Biochemist: What surface of the target does this nanobody cover?

Structural biologist: A patch of helices, strands and loops on a DUF4440 domain-containing protein from Actinomycetes, mixing hydrophobic and charged side chains. The structures and binding outcomes here are all predicted, not measured.

Biochemist: These are the sequences, each numbered sequentially rather than by an antibody scheme.

Target: MSGSDLDLAVEHYHQALDAFVMGDAAPQKKMFSTRDDVTLANPLGPPARGRSEVEKTMDRAVSLLREGEPTRFERISAYAGPDLGYIVEIERTRAKVTTIFRLEDEGWKVIHRHADPITSPRPIETVVQT

Starting binder, our first reference: QVQLQESGGGLVQAGGSLRLSCAASGGTSDIEVSGWFRQAPGKEREFVAASEWEGSRTYYADSVRGRFTISRDNAKNTVYLEMNSLKPEDTAVYYCAANSYFTPESLLPENLEFWGQGTQVTVSS

Computed backbone of the complex, before any changes:
């Protein structure tokens, strides 16, 4: 499996995220592995653990979304191994997201998505204490 | 830190209208999305509407679509909820909420960073 195969999977993942913000969770569910070791970590609250919890989280979130615009993606880094890879991206807006993929029988599947907010830098006087 | 203050709640007859306001202060340049949730007694807090701060996208729960309108005034750091054709089932405490980021999951209540204290809306039959 070449790195271009992971790049194609990442493109499908981005398309799935765009469908998600328009209210269609089906492509995203297909991008995620059906195995129970999948996880979804939103910035707040506990991570969703396993396929059932991940799907329920997707269903709850997608029910809130309609008529969304395509997500914008800025690649920060990527790695493609023979059966495991990842991307680190900035997603619209101001979220940094790590997505880990595993090569499975059906192709590359997402096994972990980890999103964090991007906060403003604090003034230096609020960071250092003497 | 962002602070949110709601106003405009009150008692109204069914079929009536109200406009809620949510004024933001303290680091408002960090807000990327803001919106409204509501909680009726004995029920979980539910999504009502949200607006991207710099974009044009708005989001509505199916139960309020066509009746409620979210808007914002960036110069006043304020988001509004115009509620029309109010029904008794709209009775709830309405909360303003905001995030410094947006992801597909960021509108779930557990993913909202900042919350106001709430304003009561009561719709009499």
């Amino acid at each position: 499996m070449s790195g271009s195969d992971l790049d194609l999977a990442v493109e499908h993942y981005h398309q799935a995220l765009d469908a998600f913000v328009m209210g269609d969770a089906a492509p995203q569910k297909k991008m995620f592995s059906t195995r129970d070791d999948v996880t979804l970590a939103n910035p707040l609250g506990p991570p969703a653990r396993g396929r059932s919890e991940v799907e329920k989280t997707m269903d709850r979130a997608v029910s809130l979304l309609r008529e969304g615009e395509p997500t914008r993606f800025e690649r920060i880094s990527a790695y493609a191994g023979p059966d495991l890879g990842y991307i680190v991206e900035i997603e619209r807006t101001r979220a940094k997201v790590t997505t880990i993929f595993r090569l499975e029988d059906e192709g590359w599947k997402v096994i972990h998505r980890h999103a964090d907010p991007i906060t403003s830098p604090r003034p230096i006087e609020t960071v250092v204490q003497t | 830190q962002v602070q949110l203050q709601e106003s405009g709640g009150g008692l109204v007859q069914a079929g009536g209208s109200l406009r809620l306001s949510c004024a933001a202060s303290g680091g408002t340049s960090d807000i990327e999305v803001s919106g409204w949730f509501r909680q009726a007694p004995g029920k979980e807090r539910e999504f009502v509407a949200a607006s991207e701060w710099e974009g044009s996208r708005t989001y509505y729960a199916d139960s309020v679509r066509g009746r409620f309108t979210i808007s914002r005034d960036n110069a006043k750091n304020t988001v509004y909820l115009e509620m029309n054709s109010l029904k008794p089932e709209d009775t709830a405490v309405y909360y303003c909420a905001a995030n410094s980021y947006f992801t597909p999951e960021s509108l779930l209540p557990e993913n909202l960073e900042f919350w106001g204290q709430g304003t009561q809306v009561t719709v009499s039959s």

Weaker or stronger: the binder with T58D and P104L?

Structural biologist: Weaker, as predicted. Binder P104 in CDR3 rests against target F20 and V21, while T58 in CDR2 only grazes target R66. The variant has no reliable pose; leucine may fit that hydrophobic spot poorly.

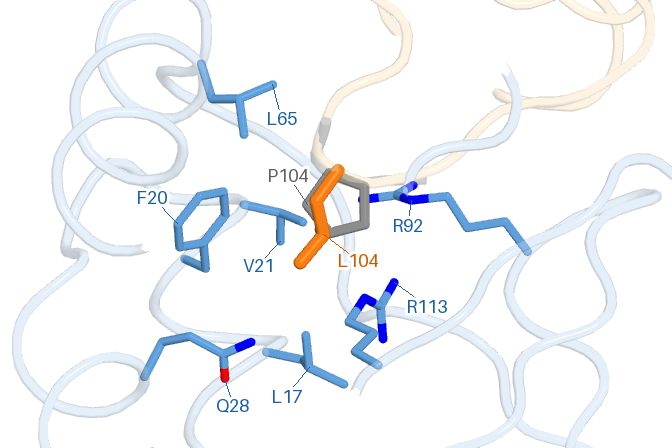
P104L near target F20 and V21, with the old side chain gray, the new one orange and target residues blue. Each close-up shows one of several predicted models, with close polar atoms joined by dashes; the description keeps to bonds found in a majority of the models.

Biochemist: How do R57E and N111K alter the interaction?

Structural biologist: They are predicted to diminish it. Binder R57 hydrogen-bonds to target E69's backbone, and N111 in CDR3 lies against target N42. No convincing pose remains, perhaps because the new glutamate repels E69.

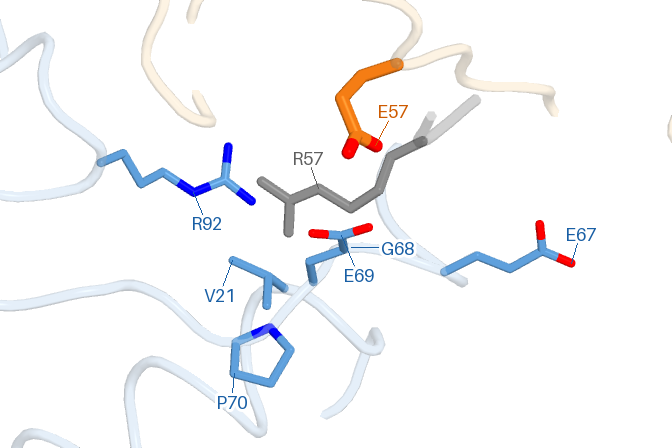
R57E near target G68, E69 and R92.

Biochemist: Should we expect improvement from D30P with Y101N?

Structural biologist: No, expect a decline. Binder D30 in CDR1 pairs with target R94 and hydrogen-bonds to S120; Y101 in CDR3 covers target P43 and P117. The pose becomes uncertain, and asparagine would offer those prolines little surface.

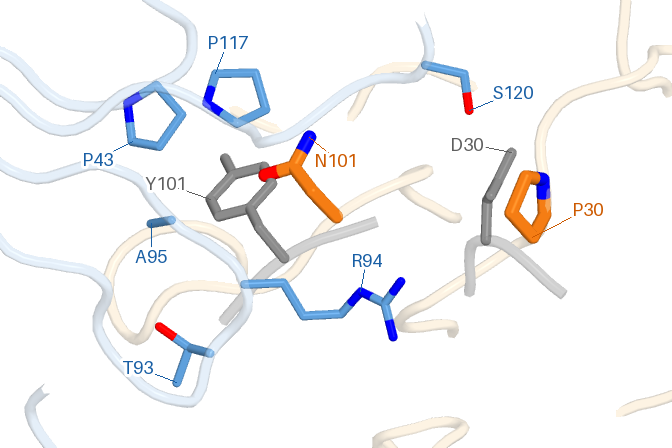
Y101N and D30P near target P43, R94, P117 and S120.

Biochemist: Would dropping P104A with L112I mean missing a better binder?

Structural biologist: No, predicted binding declines. Binder L112 only brushes target L44, whereas alanine at 104 would offer target F20 and V21 less than proline does. That is inference, since the variant has no settled pose.

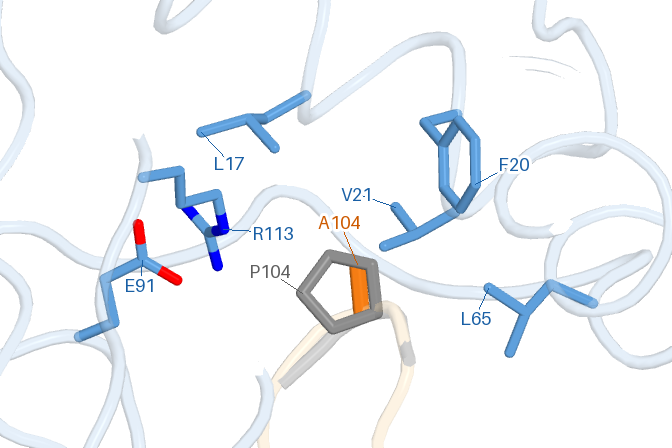
P104A near target F20 and V21.

Biochemist: Weaker or stronger with T58A, Y59F and S100R?

Structural biologist: Weaker in the prediction, with no dependable pose. Binder T58 is peripheral, Y59 leans on target L65, and S100 in CDR3 skims target R94 and its neighbours. An arginine there might crowd or repel R94.

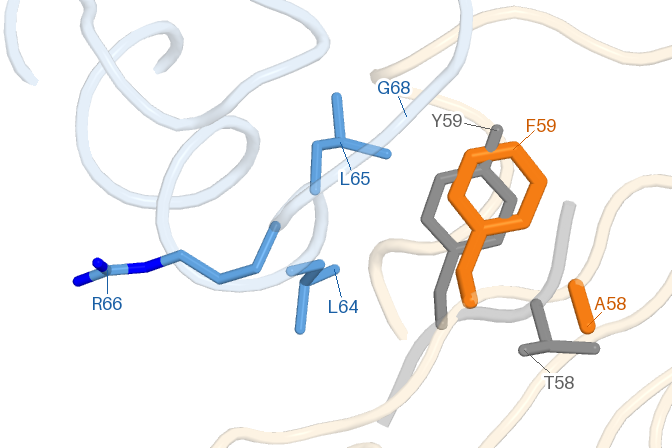
Y59F and T58A near target L65 and R66.

Biochemist: What do F102Y and L108M do to the interaction?

Structural biologist: The modelled interaction is diminished, and the pose unresolved. In CDR3, F102 makes a backbone-to-backbone hydrogen bond with target T93, and L108 sits against target R60 and A61. Those contacts don't explain why such conservative edits cost anything.

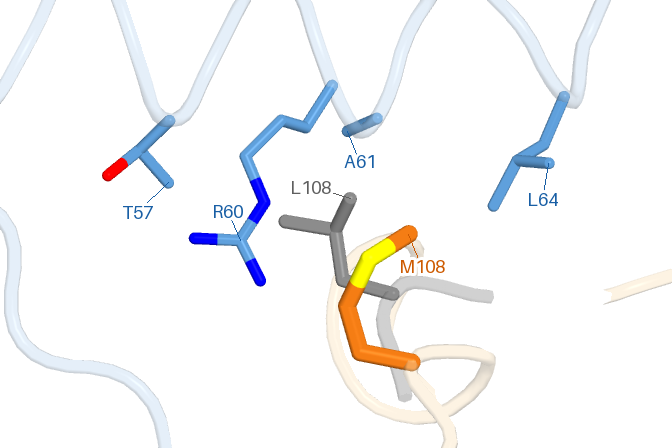
L108M near target R60 and A61.

Biochemist: If we introduced D30Y and F102V, should the binder improve?

Structural biologist: No, a decline is expected. Tyrosine gives up the salt bridge to target R94, and branched valine might disturb the backbone pairing with target T93. Without a trustworthy pose, I can't separate them.

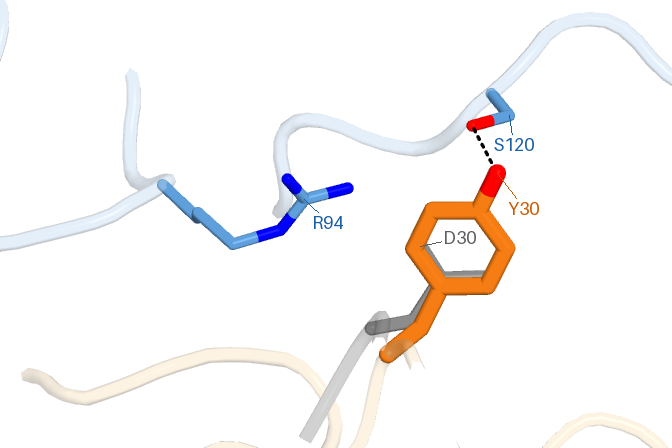
D30Y near target R94 and S120.

Biochemist: I'm tempted to drop D30P with G55V. Would I miss a better binder?

Structural biologist: Yes, it is predicted to bind better, and becomes the reference. Binder P30 loses aspartate's bonds to target R94 and S120, but V55 in CDR2 packs against target R92, where glycine made no lasting contact. The new packing may outweigh the loss. Proline being tolerable here also casts suspicion on the earlier Y101N.

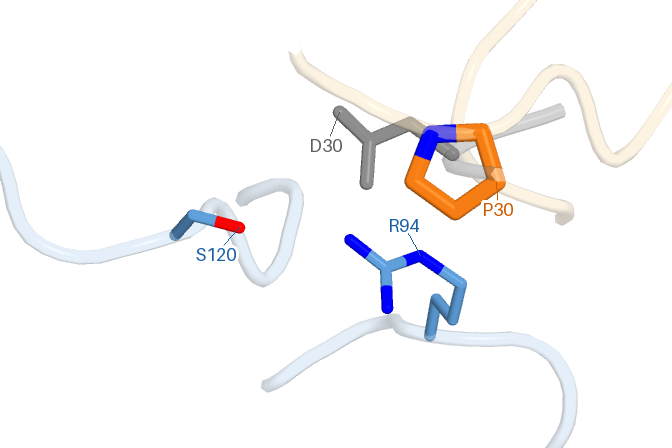
D30P near target R94 and S120.

Biochemist: Weaker or stronger with S100T and Y101W?

Structural biologist: Neither, by prediction, so the reference stays. Binder T100 keeps serine's backbone hydrogen bond to target R94, and W101 covers target P43, R94 and P117 as tyrosine does, adding L44. Binder N111 gains a bond to L44's backbone while E105 leaves target A61, so gains and losses may cancel.

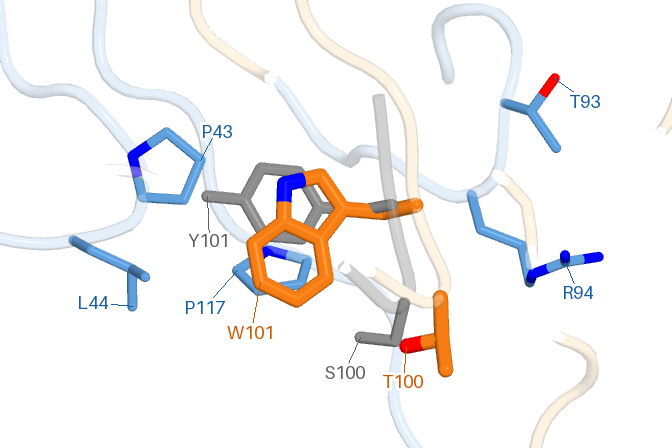
Y101W and S100T near target P43, L44, R94 and P117.

Biochemist: How do R57N and N111M change the interaction?

Structural biologist: They enhance it in the model, and both carry forward. Binder M111 keeps target N42 and reaches L44, a natural hydrophobic partner. N57 gives up arginine's packing and its bond to target E69, and binder D62 loses its salt bridge to target R66. Methionine may compensate, or a neutral residue may sit better between target E69 and R92.

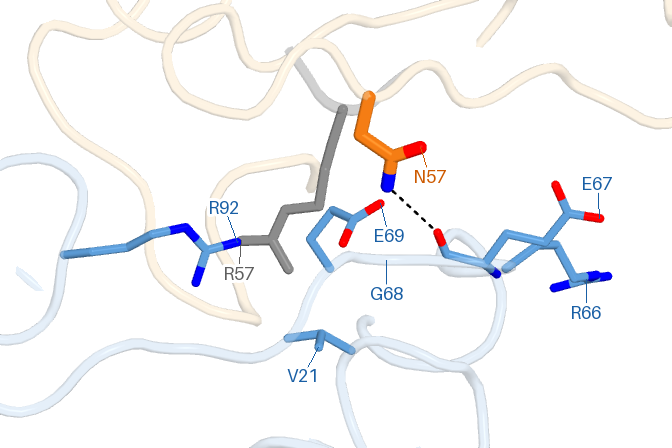
R57N near target E67, G68, E69 and R92.

Biochemist: Should we expect improvement from P30Q with P104L?

Structural biologist: No, expect a steep decline. In the reference, binder P30 now lies against target R94, and P104 against target F20. Replacing both prolines may loosen their loops, and no credible pose emerges.

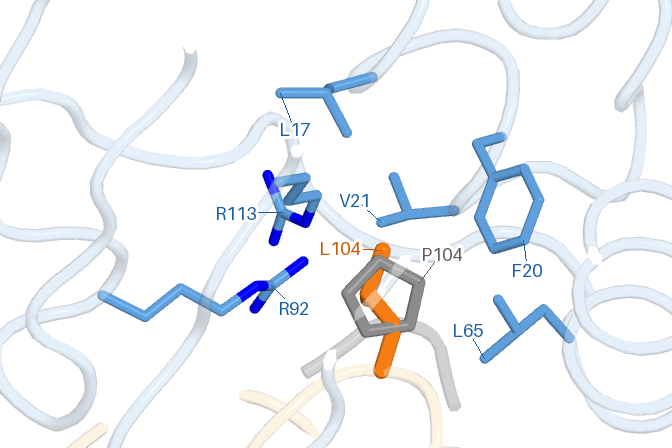
P104L near target L17, F20 and V21.

Biochemist: Would leaving out E54D with P104L cost us a better binder?

Structural biologist: No, predicted binding falls sharply, with no clear pose. Binder E54 in CDR2 reaches target R72 and T93, which the shorter aspartate might miss. But P104L recurs across weaker variants, suggesting that target F20 suits proline's compact ring.

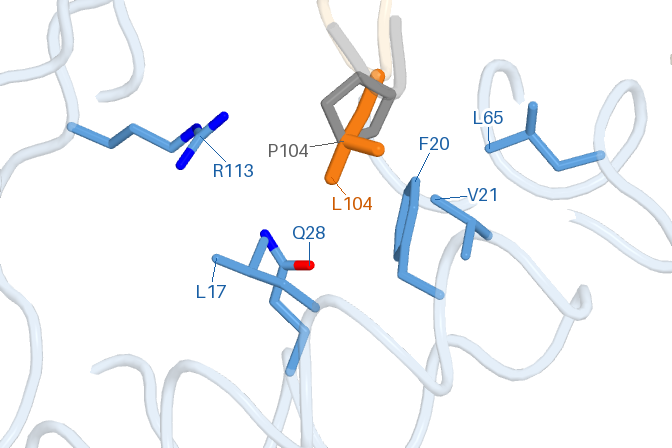
P104L near target F20, V21 and L65.

Biochemist: Weaker or stronger with N57S and T103I?

Structural biologist: Stronger, as computed, making this the reference. Binder S57 restores the hydrogen bond to target E69's backbone. In CDR3, I103 packs against target N42, P43 and A115, where threonine made only glancing contact, plausibly filling a gap with nonpolar bulk. Binder D62 also regains target R66. Either edit could be responsible.

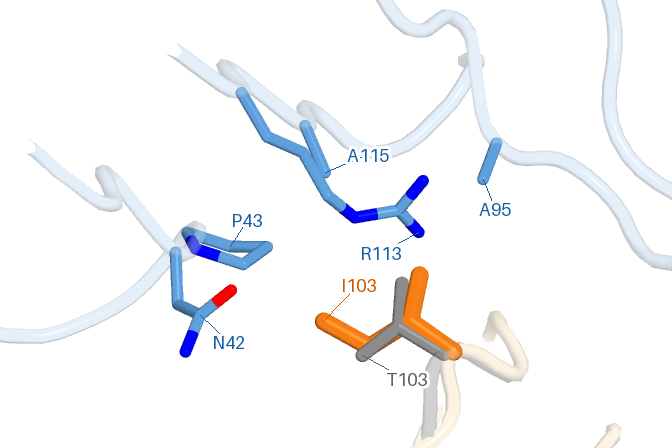
T103I near target N42, P43 and A115.

Biochemist: How do P30D, E52Q and L108Q alter the interaction?

Structural biologist: It is greatly diminished in the prediction, with no firm pose. Position 30 merely returns to its starting residue beside target R94. Neutralizing E52 in CDR2 removes a salt bridge to target R92, and Q108 puts a polar group where leucine meets target R60 and A61. Those two look more suspect.

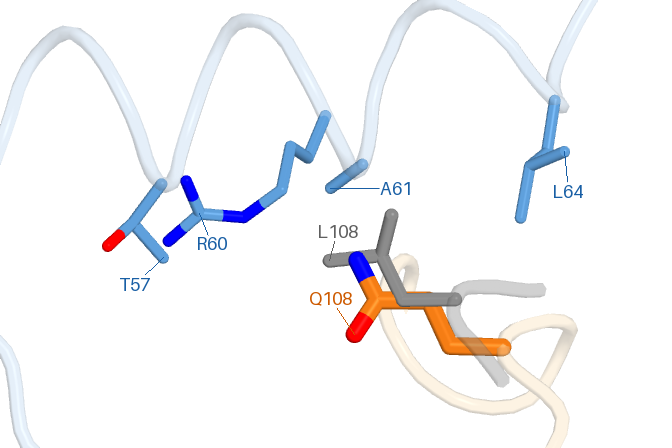
L108Q near target R60, A61 and L64.

Biochemist: If we introduced Y101W and E105V, should the binder improve?

Structural biologist: No, expect a decline. Binder W101 keeps tyrosine's contacts, but V105 in CDR3 holds only target N42, losing A61. Binder I103 slips off target N42 and A115, though E54 gains a bond to target T93. Tryptophan seemed harmless before, so I suspect the shorter, uncharged valine.

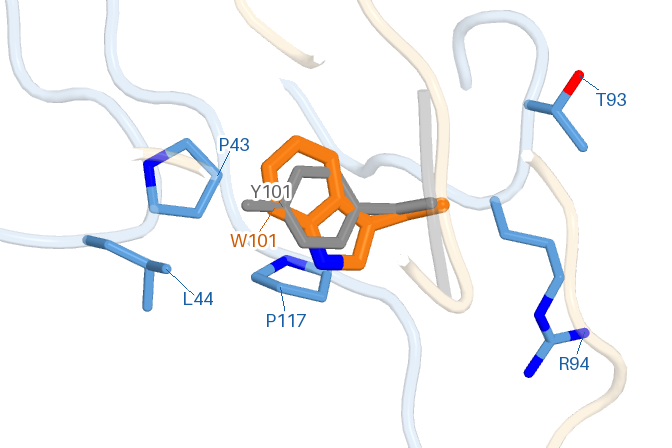
Y101W near target P43, R94 and P117.

Biochemist: Suppose I drop F102H with L108E. Do I miss a better binder?

Structural biologist: No, binding is predicted to be far weaker, and the pose is indeterminate. Histidine could in principle keep the backbone bond to target T93. Glutamate might pair with target R60, but sacrifices leucine's nonpolar surface against R60 and A61, which may matter more.

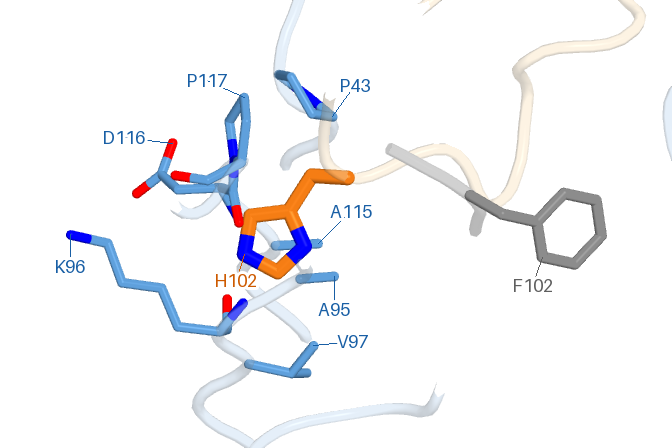
F102H laid onto the reference's pose, near target P43, A95, A115 and P117.

Biochemist: Weaker or stronger with E32G, S56A and S100T?

Structural biologist: Stronger, the prediction says, so all are kept. G32 in CDR1 gives up glutamate's packing on target T93, while A56 still just brushes target E69 and T100 retains its backbone bond to target R94. Binder P30 and I31 gain backbone hydrogen bonds to R94, and E54 a salt bridge, although D62 loses target R66. Removing the glutamate may let CDR1 close around R94, but no variant isolates that.

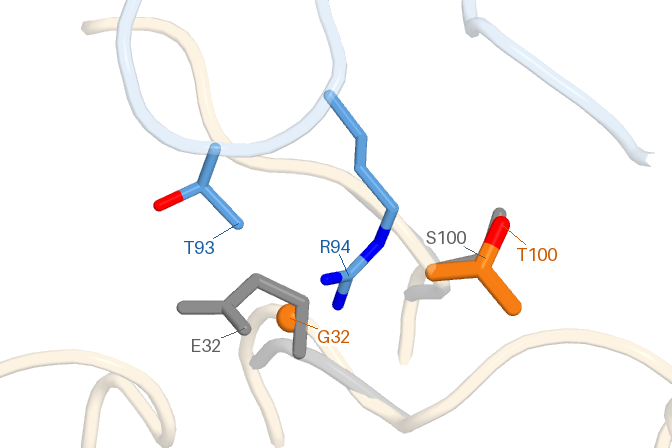
E32G and S100T near target T93 and R94.

Biochemist: Which design comes out best?

Structural biologist: This last one, predicted to be far better than the start, with a confidently modelled interface. It carries D30P, E32G, G55V, S56A, R57S, S100T, T103I and N111M.

Final binder: QVQLQESGGGLVQAGGSLRLSCAASGGTSPIGVSGWFRQAPGKEREFVAASEWEVASTYYADSVRGRFTISRDNAKNTVYLEMNSLKPEDTAVYYCAANTYFIPESLLPEMLEFWGQGTQVTVSS

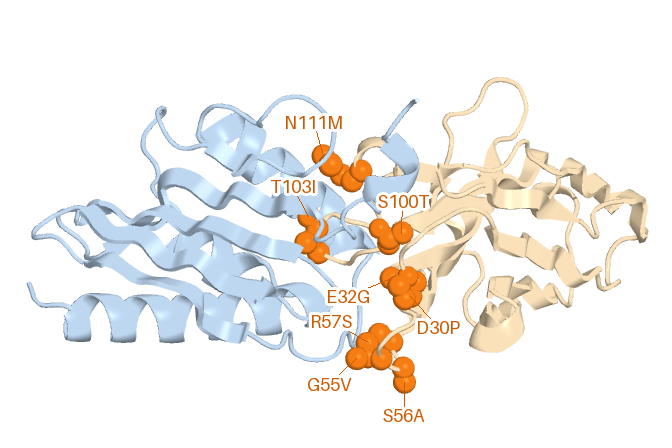
The final complex, with the target pale blue, the binder pale orange and side chains that differ from the start as orange spheres.

Biochemist: So what does this target want from a binder?

Structural biologist: The predictions favor surrounding the target's R92 to R94 loop. Binder positions 30, 31 and 100 offer backbone hydrogen bonds to R94, and 102 pairs with T93's backbone. Glutamates at 52 and 54 meet R92 and R94, with valine at 55 against R92, glycine at 32, and a small, neutral hydrogen bonder at 57 for target E69.

Elsewhere they favor fitted hydrophobic side chains: an aromatic at 101 over target P43 and P117, isoleucine at 103 by A115, proline at 104 on F20 and V21, and methionine at 111 by N42. Binder F47, Y59, L107 and L108 cover the target from R60 to L65, with E110 pairing with R60.

Avoid replacing binder P104, F102 or L108, neutralizing E52 or E105, or adding charge at 100 or 111. Those edits always came with others, so each warning is an inference.